Engineer: The binder, an antibody Fv, covers a largely basic helix on endoribonuclease YoeB, along with neighbouring strands and loops.

The target sequence is: MSVWKVRAHRVIRKEHIPLLEKAGLKKDFDEIVEALKENPFANIRRQEKLSPKSRGLYSMRINNKHRVVYSINKKDKEVTIFAAWSHYEKNMPKS

The starting design is: VH: QVQLVQSGAEVKKPGASVKVSCKASGYIFTDYFIDWMRQAPGQGLEWMGWIQTILGLSTYADKFQGRVTFTLDTSISTAYMELSRLRSDDTAVYYCARPESVIDVSVFDYWGQGTLVTVSS VL: DVVMTQSPLSLPVTLGQPASISCRSSQSLLDSFGRNLLHWYLQKPGQSPQLLIYLASNRASGVPDRFSGSGSGTDFTLKISRVEAEDVGVYYCMQDLGSPTTFGQGTKLEIK

Predicted complex (target, then binder):
Amino acid sequence: MSVWKVRAHRVIRKEHIPLLEKAGLKKDFDEIVEALKENPFANIRRQEKLSPKSRGLYSMRINNKHRVVYSINKKDKEVTIFAAWSHYEKNMPKS
Amino acid sequence: QVQLVQSGAEVKKPGASVKVSCKASGYIFTDYFIDWMRQAPGQGLEWMGWIQTILGLSTYADKFQGRVTFTLDTSISTAYMELSRLRSDDTAVYYCARPESVIDVSVFDYWGQGTLVTVSS
Amino acid sequence: DVVMTQSPLSLPVTLGQPASISCRSSQSLLDSFGRNLLHWYLQKPGQSPQLLIYLASNRASGVPDRFSGSGSGTDFTLKISRVEAEDVGVYYCMQDLGSPTTFGQGTKLEIK
Repeated sequence: MSVWKVRAHRVIRKEHIPLLEKAGLKKDFDEIVEALKENPFANIRRQEKLSPKSRGLYSMRINNKHRVVYSINKKDKEVTIFAAWSHYEKNMPKS
Repeated sequence: QVQLVQSGAEVKKPGASVKVSCKASGYIFTDYFIDWMRQAPGQGLEWMGWIQTILGLSTYADKFQGRVTFTLDTSISTAYMELSRLRSDDTAVYYCARPESVIDVSVFDYWGQGTLVTVSS
Repeated sequence: DVVMTQSPLSLPVTLGQPASISCRSSQSLLDSFGRNLLHWYLQKPGQSPQLLIYLASNRASGVPDRFSGSGSGTDFTLKISRVEAEDVGVYYCMQDLGSPTTFGQGTKLEIK
């Protein structure tokens, strides 16, 4: 029921969103963004806290290959998205 | 106060490598990118690429792909740029910069003082 | 790559007079949110660049109001209403539409 501010690193706009659009995954990304605005602690899309856990990084899956990596600032009620495209895939999305 | 302090000037021969450091202070290092630019004598600014400090992931401008590497030592809030197989036209002042905001725009409000790299035989 | 073209490349100006610098991009810098992804920097002699204007028209903190930016799409202008001695240096526009980031060639402002 809280509304959280969701912001993204510039790599998201400049690189990952174009890749997600080409791969037909933009809708899944947008659904994650809306979920983060509502409740960044929701246990959806295989949410997990990444190691090392002291860094406070979380992920939600877009699909089997790609995930949204983010942090949560409770004090300011902000979520920051760091990545939305896997860097372990050597091949770009295929048509 | 945000501050970026770079390593000192270097003189190199063609074919060598150079590694420039950029030590950050006054902010949480892993919350921001570090971008690298260069400026040849009497010339304009040229973007070389960035490193996203939180994940250690780099993007390089095509011109430098294969010759430049960005690295980090987060324990000392320091970014590094290494340029290999130096040529005389790599003579330039190299800058690190931090965007004022990490949110989707690249507004460079904080710059290092620059590091002159001279490549001469 | 987005090509940024500045004119003039050399701008001698009398103290107290206005100055105007043009920046043209090879493609529109207007994003889907209505923002113009264009920023202006000043590099004073012997110094690192410093931000003047962001998102085409917003003055950075500490920048005097004699500096203004305007324009949209592909054509942008930086104006100085009354040039002072401290305004000497090279002015660069920079596009922020995508990767790679690119700069204009620079406009050298001098007091004549």

Analyst: All structures and binding effects here are computed predictions, not measurements. Numbering runs sequentially along each chain, without an antibody scheme. Binder residues carry VH or VL, and the rest belong to the target.

Engineer: True or false: with VL Asp96Ala, the binder no longer binds as well as the starting design.

Analyst: True, it is predicted to bind far less well. In CDR-L3, the aspartate forms salt bridges with Arg13 and Lys14 on the helix, and its backbone hydrogen-bonds to Arg13. Alanine removes the charge, and no reliable pose emerges.

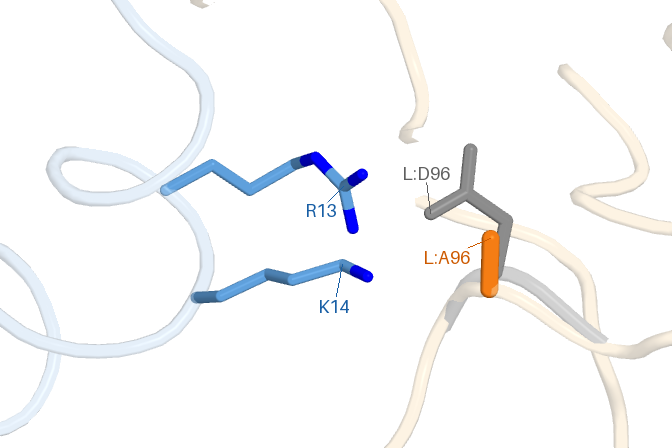
VL Asp96Ala is overlaid on the earlier pose near Arg13 and Lys14, with the old side chain gray, the new orange and target residues blue. Throughout, dashed lines are the polar contacts of just the one model drawn; a bond that most other predictions lack is treated as absent in the text.

Engineer: How do VH Gln52Tyr and VH Ser106Asn together affect the thermodynamic favourability of binding?

Analyst: Predicted favourability drops sharply. The CDR-H2 glutamine hydrogen-bonds to His9 and the Phe82 backbone, and the CDR-H3 serine to Arg10 and Lys14. Larger replacements may not fit, but this candidate cannot be placed confidently, and neither mutation can be blamed alone.

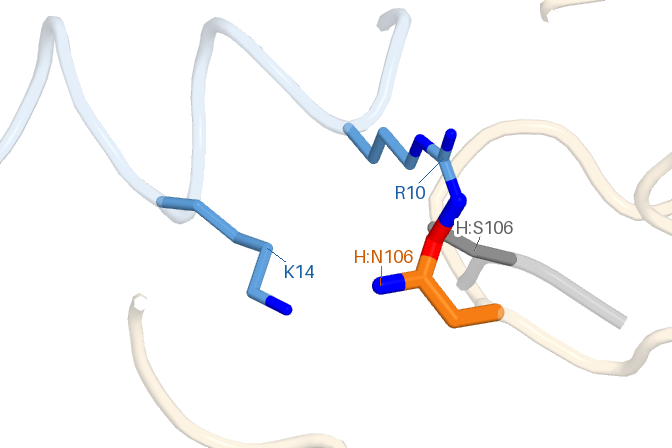
VH Ser106Asn is shown with Arg10 and Lys14.

Engineer: Does VH Ile54Leu weaken or strengthen binding?

Analyst: Neither; modelled binding is steady. Leucine keeps this CDR-H2 position against the target's Leu57 and Phe82, though its backbone hydrogen bond to Arg55 goes. Either hydrophobic shape seems acceptable, and the starting design stays.

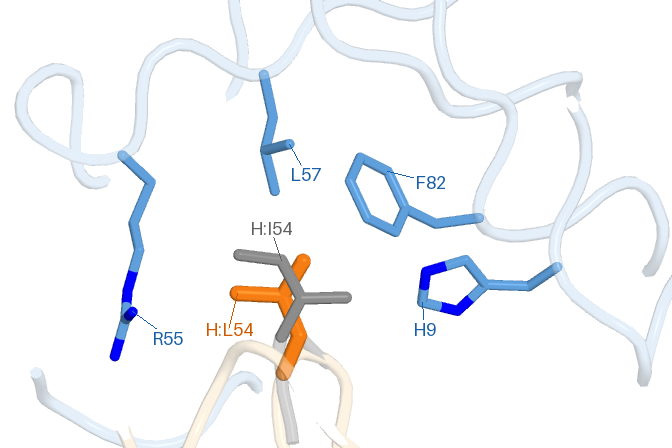
VH Ile54Leu appears among the target's His9, Arg55, Leu57 and Phe82.

Engineer: Tighter or looser binding after VL Asp96Ser?

Analyst: Much looser, by prediction, with no dependable pose. Serine can hydrogen-bond, but a short neutral side chain apparently cannot replace the salt bridges to Arg13 and Lys14.

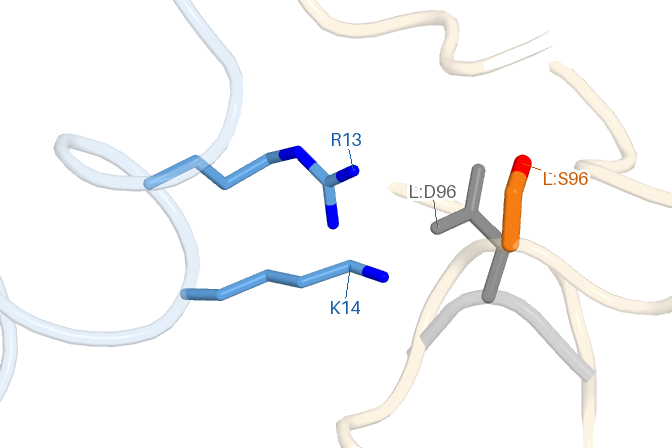
VL Asp96Ser is drawn beside Arg13 and Lys14.

Engineer: If the starting design acquires VH Gln52Tyr and VH Ile54Glu, which way would binding move?

Analyst: Steeply downward, the prediction says. The pair replaces the glutamine bonded to His9 and Phe82, and puts charge where isoleucine meets hydrophobic surface. The pose is uncertain. Both candidates containing this tyrosine fare badly, which casts suspicion on it without isolating it.

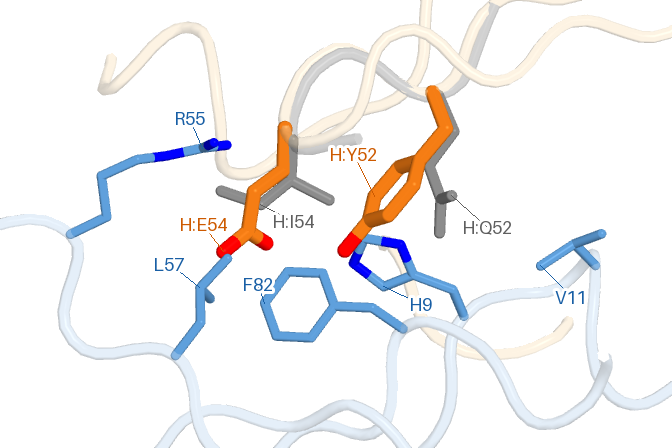
VH Gln52Tyr and VH Ile54Glu are overlaid on the earlier pose near the target's His9, Arg55, Leu57 and Phe82.

Engineer: True or false: VL Asp96Asn leaves the binder holding the target less well.

Analyst: True, far less well in the prediction, and again without a trustworthy pose. Asparagine is nearly aspartate's size but neutral. Taken with alanine and serine, it suggests that Arg13 and Lys14 need the negative charge itself.

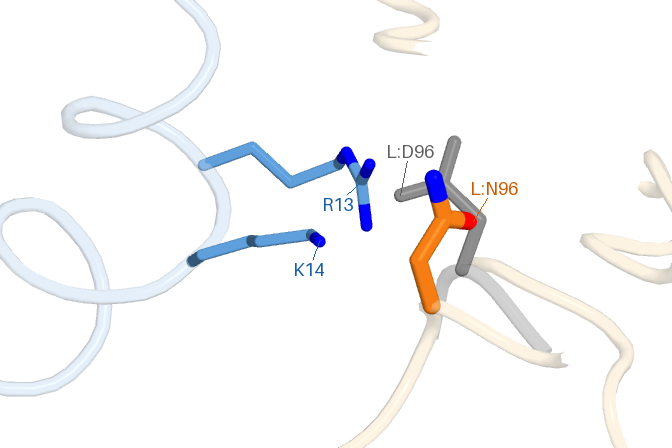
VL Asp96Asn is overlaid on the earlier pose beside Arg13 and Lys14.

Engineer: What happens to the favourability of binding with VH Val105Leu?

Analyst: Computed favourability goes up, making this the best design so far. Both side chains only graze Arg10 and Arg13 from CDR-H3, so direct contacts don't explain it. Elsewhere, VL Ser99 gains a hydrogen bond and packing with Glu15, while VH Val102 leaves His9. Leucine may subtly reposition the loops.

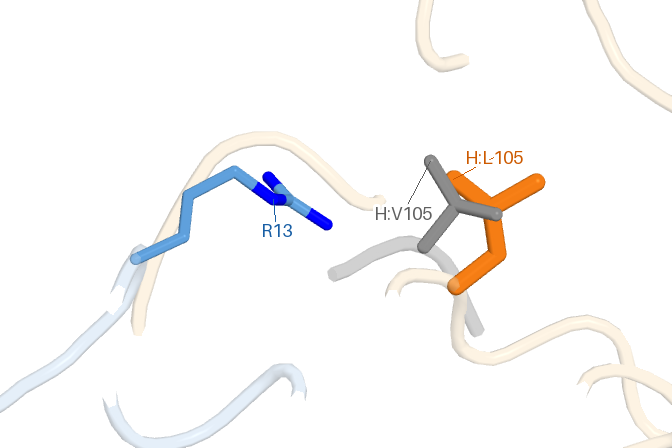
VH Val105Leu is shown near Arg13.

Engineer: Is binding weakened or strengthened by adding VH Ile103Thr?

Analyst: Neither; it is expected to hold steady, so isoleucine stays. Isoleucine rests against Arg7 and Ala8, with a backbone hydrogen bond to Arg10, whereas threonine just brushes Arg7. New packing of VH Asp104 against Arg13 may offset the loss.

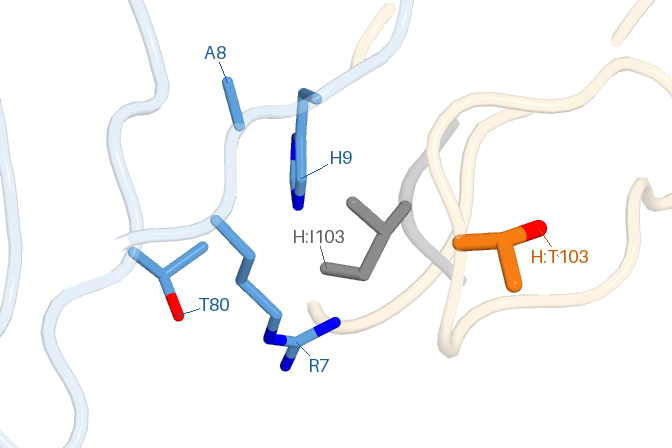
VH Ile103Thr appears with Arg7, Ala8, His9 and Thr80.

Engineer: Tighter or looser with VH Leu55Tyr?

Analyst: Far looser, as modelled. This CDR-H2 leucine lies against Phe82 and Met92. Tyrosine keeps those, reaches the target's Leu57, Val69 and Ala83, and adds a backbone hydrogen bond with Met92. The added contacts don't explain the decline; accommodating a bulky ring may cost more than they return.

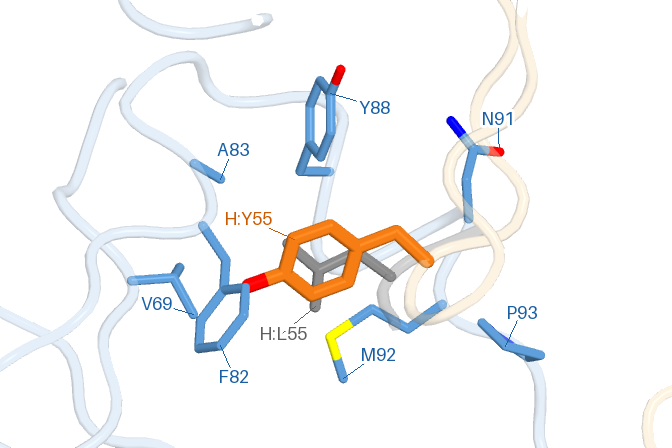
VH Leu55Tyr is drawn among Val69, Phe82, Ala83, Tyr88 and Met92.

Engineer: Suppose the best design so far acquires VL Thr101Asp. Where would binding go?

Analyst: Upward, by prediction, and the mutation is carried forward. This CDR-L3 threonine hardly reaches Lys14 in the preceding design, while aspartate forms a salt bridge with it. That charge pairing plausibly outweighs the packing lost between VH Leu55 and Met92 and between VH Ser106 and Arg10.

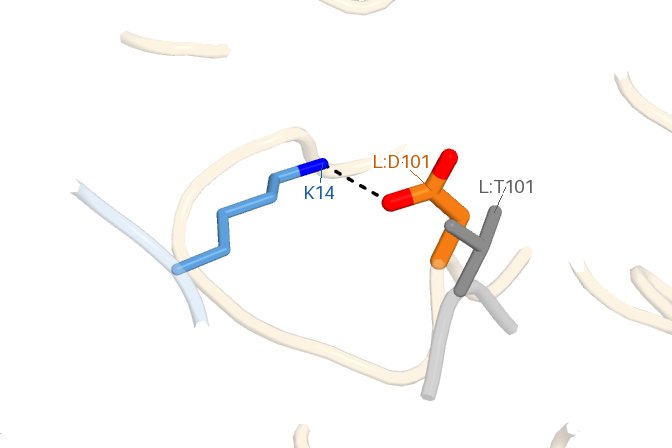
VL Thr101Asp is shown beside Lys14.

Engineer: True or false: with VH Leu55Phe, binding falls short of the best design so far.

Analyst: True, predicted binding is much weaker. Leucine now contacts Phe82; phenylalanine adds Tyr88 and Met92, while VL Ser99 loses its hydrogen bond to Glu15. Since tyrosine also does badly, the ring is a likelier problem than the hydroxyl.

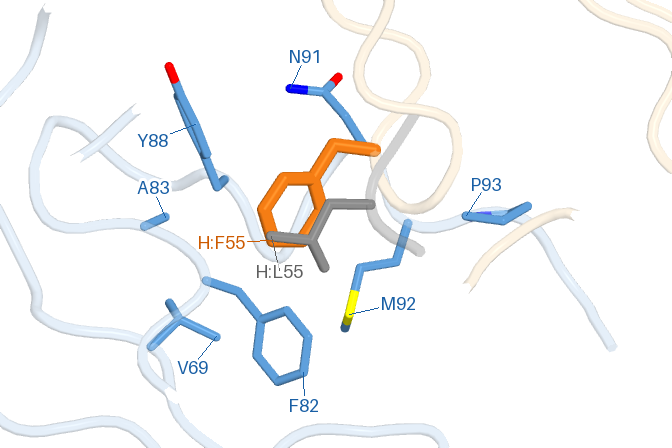
VH Leu55Phe appears with Phe82, Tyr88 and Met92.

Engineer: How does thermodynamic favourability respond to VH Ser106Trp?

Analyst: It falls a long way in the calculation, which finds no convincing pose. Serine's small hydroxyl hydrogen-bonds to Arg10 and Lys14. Tryptophan removes that group and probably crowds the helix.

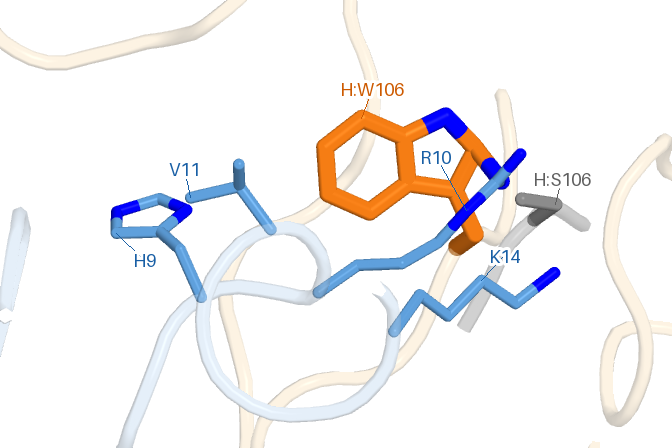
VH Ser106Trp is drawn with His9, Arg10, Val11 and Lys14.

Engineer: Does VH Leu105Ile strengthen binding or weaken it?

Analyst: It weakens predicted binding. Isoleucine skims Arg10 and Arg13 just as leucine does, so contacts offer no explanation. Valine and isoleucine both branch next to the backbone and both trail leucine, suggesting that the loop prefers branching farther out.

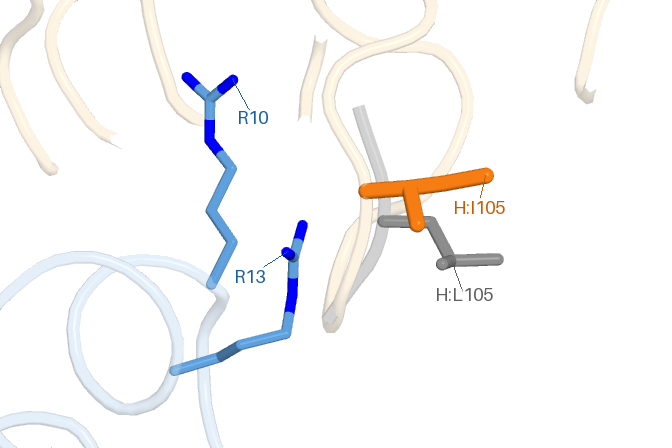
VH Leu105Ile is shown near Arg10 and Arg13.

Engineer: Is binding tighter or looser after VH Ile54Arg?

Analyst: Much looser, as computed. Like isoleucine, arginine touches Phe82 and has a hydrogen bond with Arg55, now to that residue's backbone. With contacts so similar, the cost may come from putting positive charge near Arg55 and against hydrophobic surface.

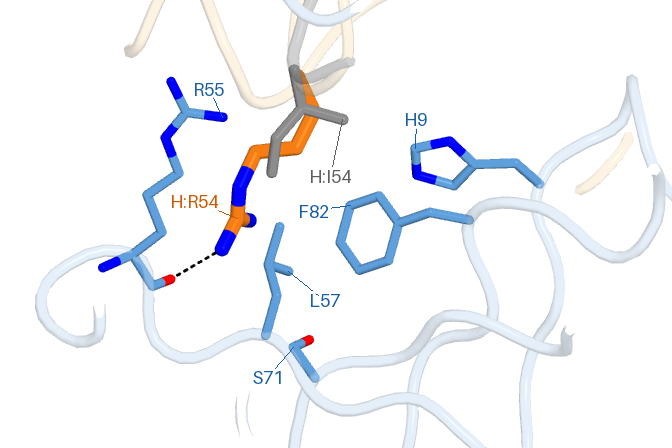
VH Ile54Arg appears among the target's His9, Arg55, Leu57 and Phe82.

Engineer: If VH Phe33Asp and VH Leu57Ala arrive together, which direction would binding take?

Analyst: Upward, the modelling suggests, and both are kept. In CDR-H1, phenylalanine lies against His9, Arg10 and Val11. Aspartate still touches His9, hydrogen-bonds to it and forms a salt bridge with Arg10. In CDR-H2, alanine contacts Tyr88 in place of leucine's Asn91, and VH Gln52 trades its His9 hydrogen bond for packing. The salt bridge is an appealing explanation, but neither mutation is isolated.

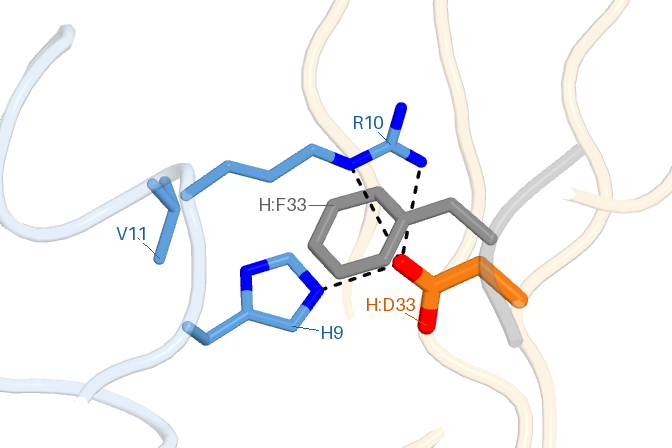
VH Phe33Asp is drawn with His9, Arg10 and Val11.

Engineer: True or false: adding VH Ile54Glu alone makes the binder hold less well.

Analyst: True, it is expected to bind less well. Glutamate retains Phe82 and gains a backbone hydrogen bond to Arg55, but loses isoleucine's contact with the target's Leu57. With leucine tolerated and either charge disfavoured, this position seems to want a hydrophobic side chain.

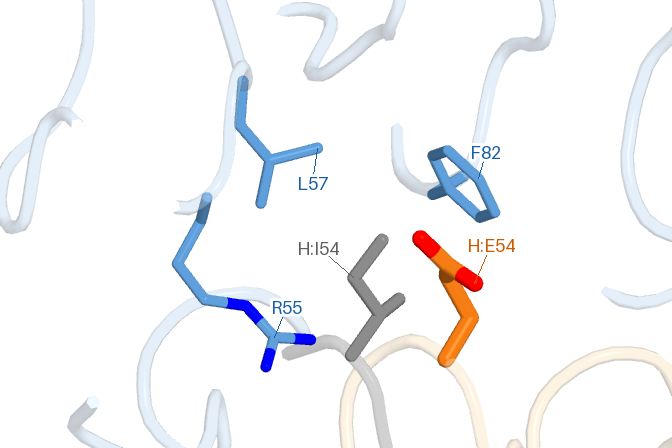
VH Ile54Glu is shown with the target's Arg55, Leu57 and Phe82.

Engineer: How is the favourability of binding affected by VL Gly98Thr?

Analyst: It is essentially unaffected in the prediction, so glycine stays. Glycine scarcely meets Lys14, and threonine only grazes Arg13 and Lys14. This CDR-L3 position seems to have room for threonine without gaining from it.

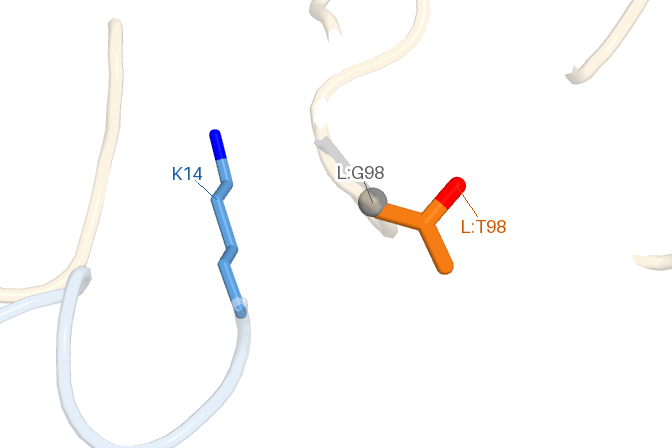
VL Gly98Thr appears near Lys14.

Engineer: Which design is best overall?

Analyst: The one combining VH Phe33Asp, VH Leu57Ala, VH Val105Leu and VL Thr101Asp. It is predicted to bind far better than the starting design, with a confidently modelled interface.

Its sequence is: VH: QVQLVQSGAEVKKPGASVKVSCKASGYIFTDYDIDWMRQAPGQGLEWMGWIQTILGASTYADKFQGRVTFTLDTSISTAYMELSRLRSDDTAVYYCARPESVIDLSVFDYWGQGTLVTVSS VL: DVVMTQSPLSLPVTLGQPASISCRSSQSLLDSFGRNLLHWYLQKPGQSPQLLIYLASNRASGVPDRFSGSGSGTDFTLKISRVEAEDVGVYYCMQDLGSPDTFGQGTKLEIK

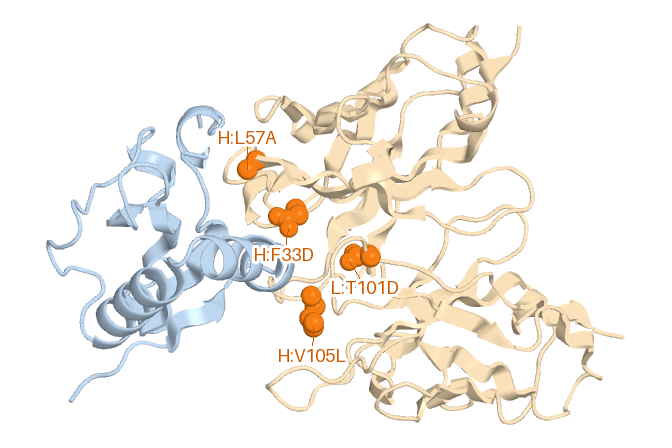
The whole final complex shows the target in pale blue, the binder in pale orange and side chains that differ from the start as orange spheres.

Engineer: What does this target want from a binder?

Analyst: The predictions favour acidic side chains facing the basic helix. VL Asp96 pairs with Arg13 and Lys14, and VL Asp101 with Lys14. VH Asp33 and VH Asp35 pair with Arg10, although neither is assessed alone. Beside them, the small, polar VH Ser106 supplies hydrogen bonds.

Around Phe82, the preference shifts to medium aliphatic side chains: isoleucine or leucine at VH position 54 and leucine at VH position 55, with VH Gln52 bonding to the target's backbone. Leucine is also favoured at VH position 105, despite little direct contact.

The predictions argue against neutralising VL Asp96, putting charge at VH position 54, or placing aromatic rings at VH positions 55 and 106. They favour matching local charge and size over simply touching more of the target.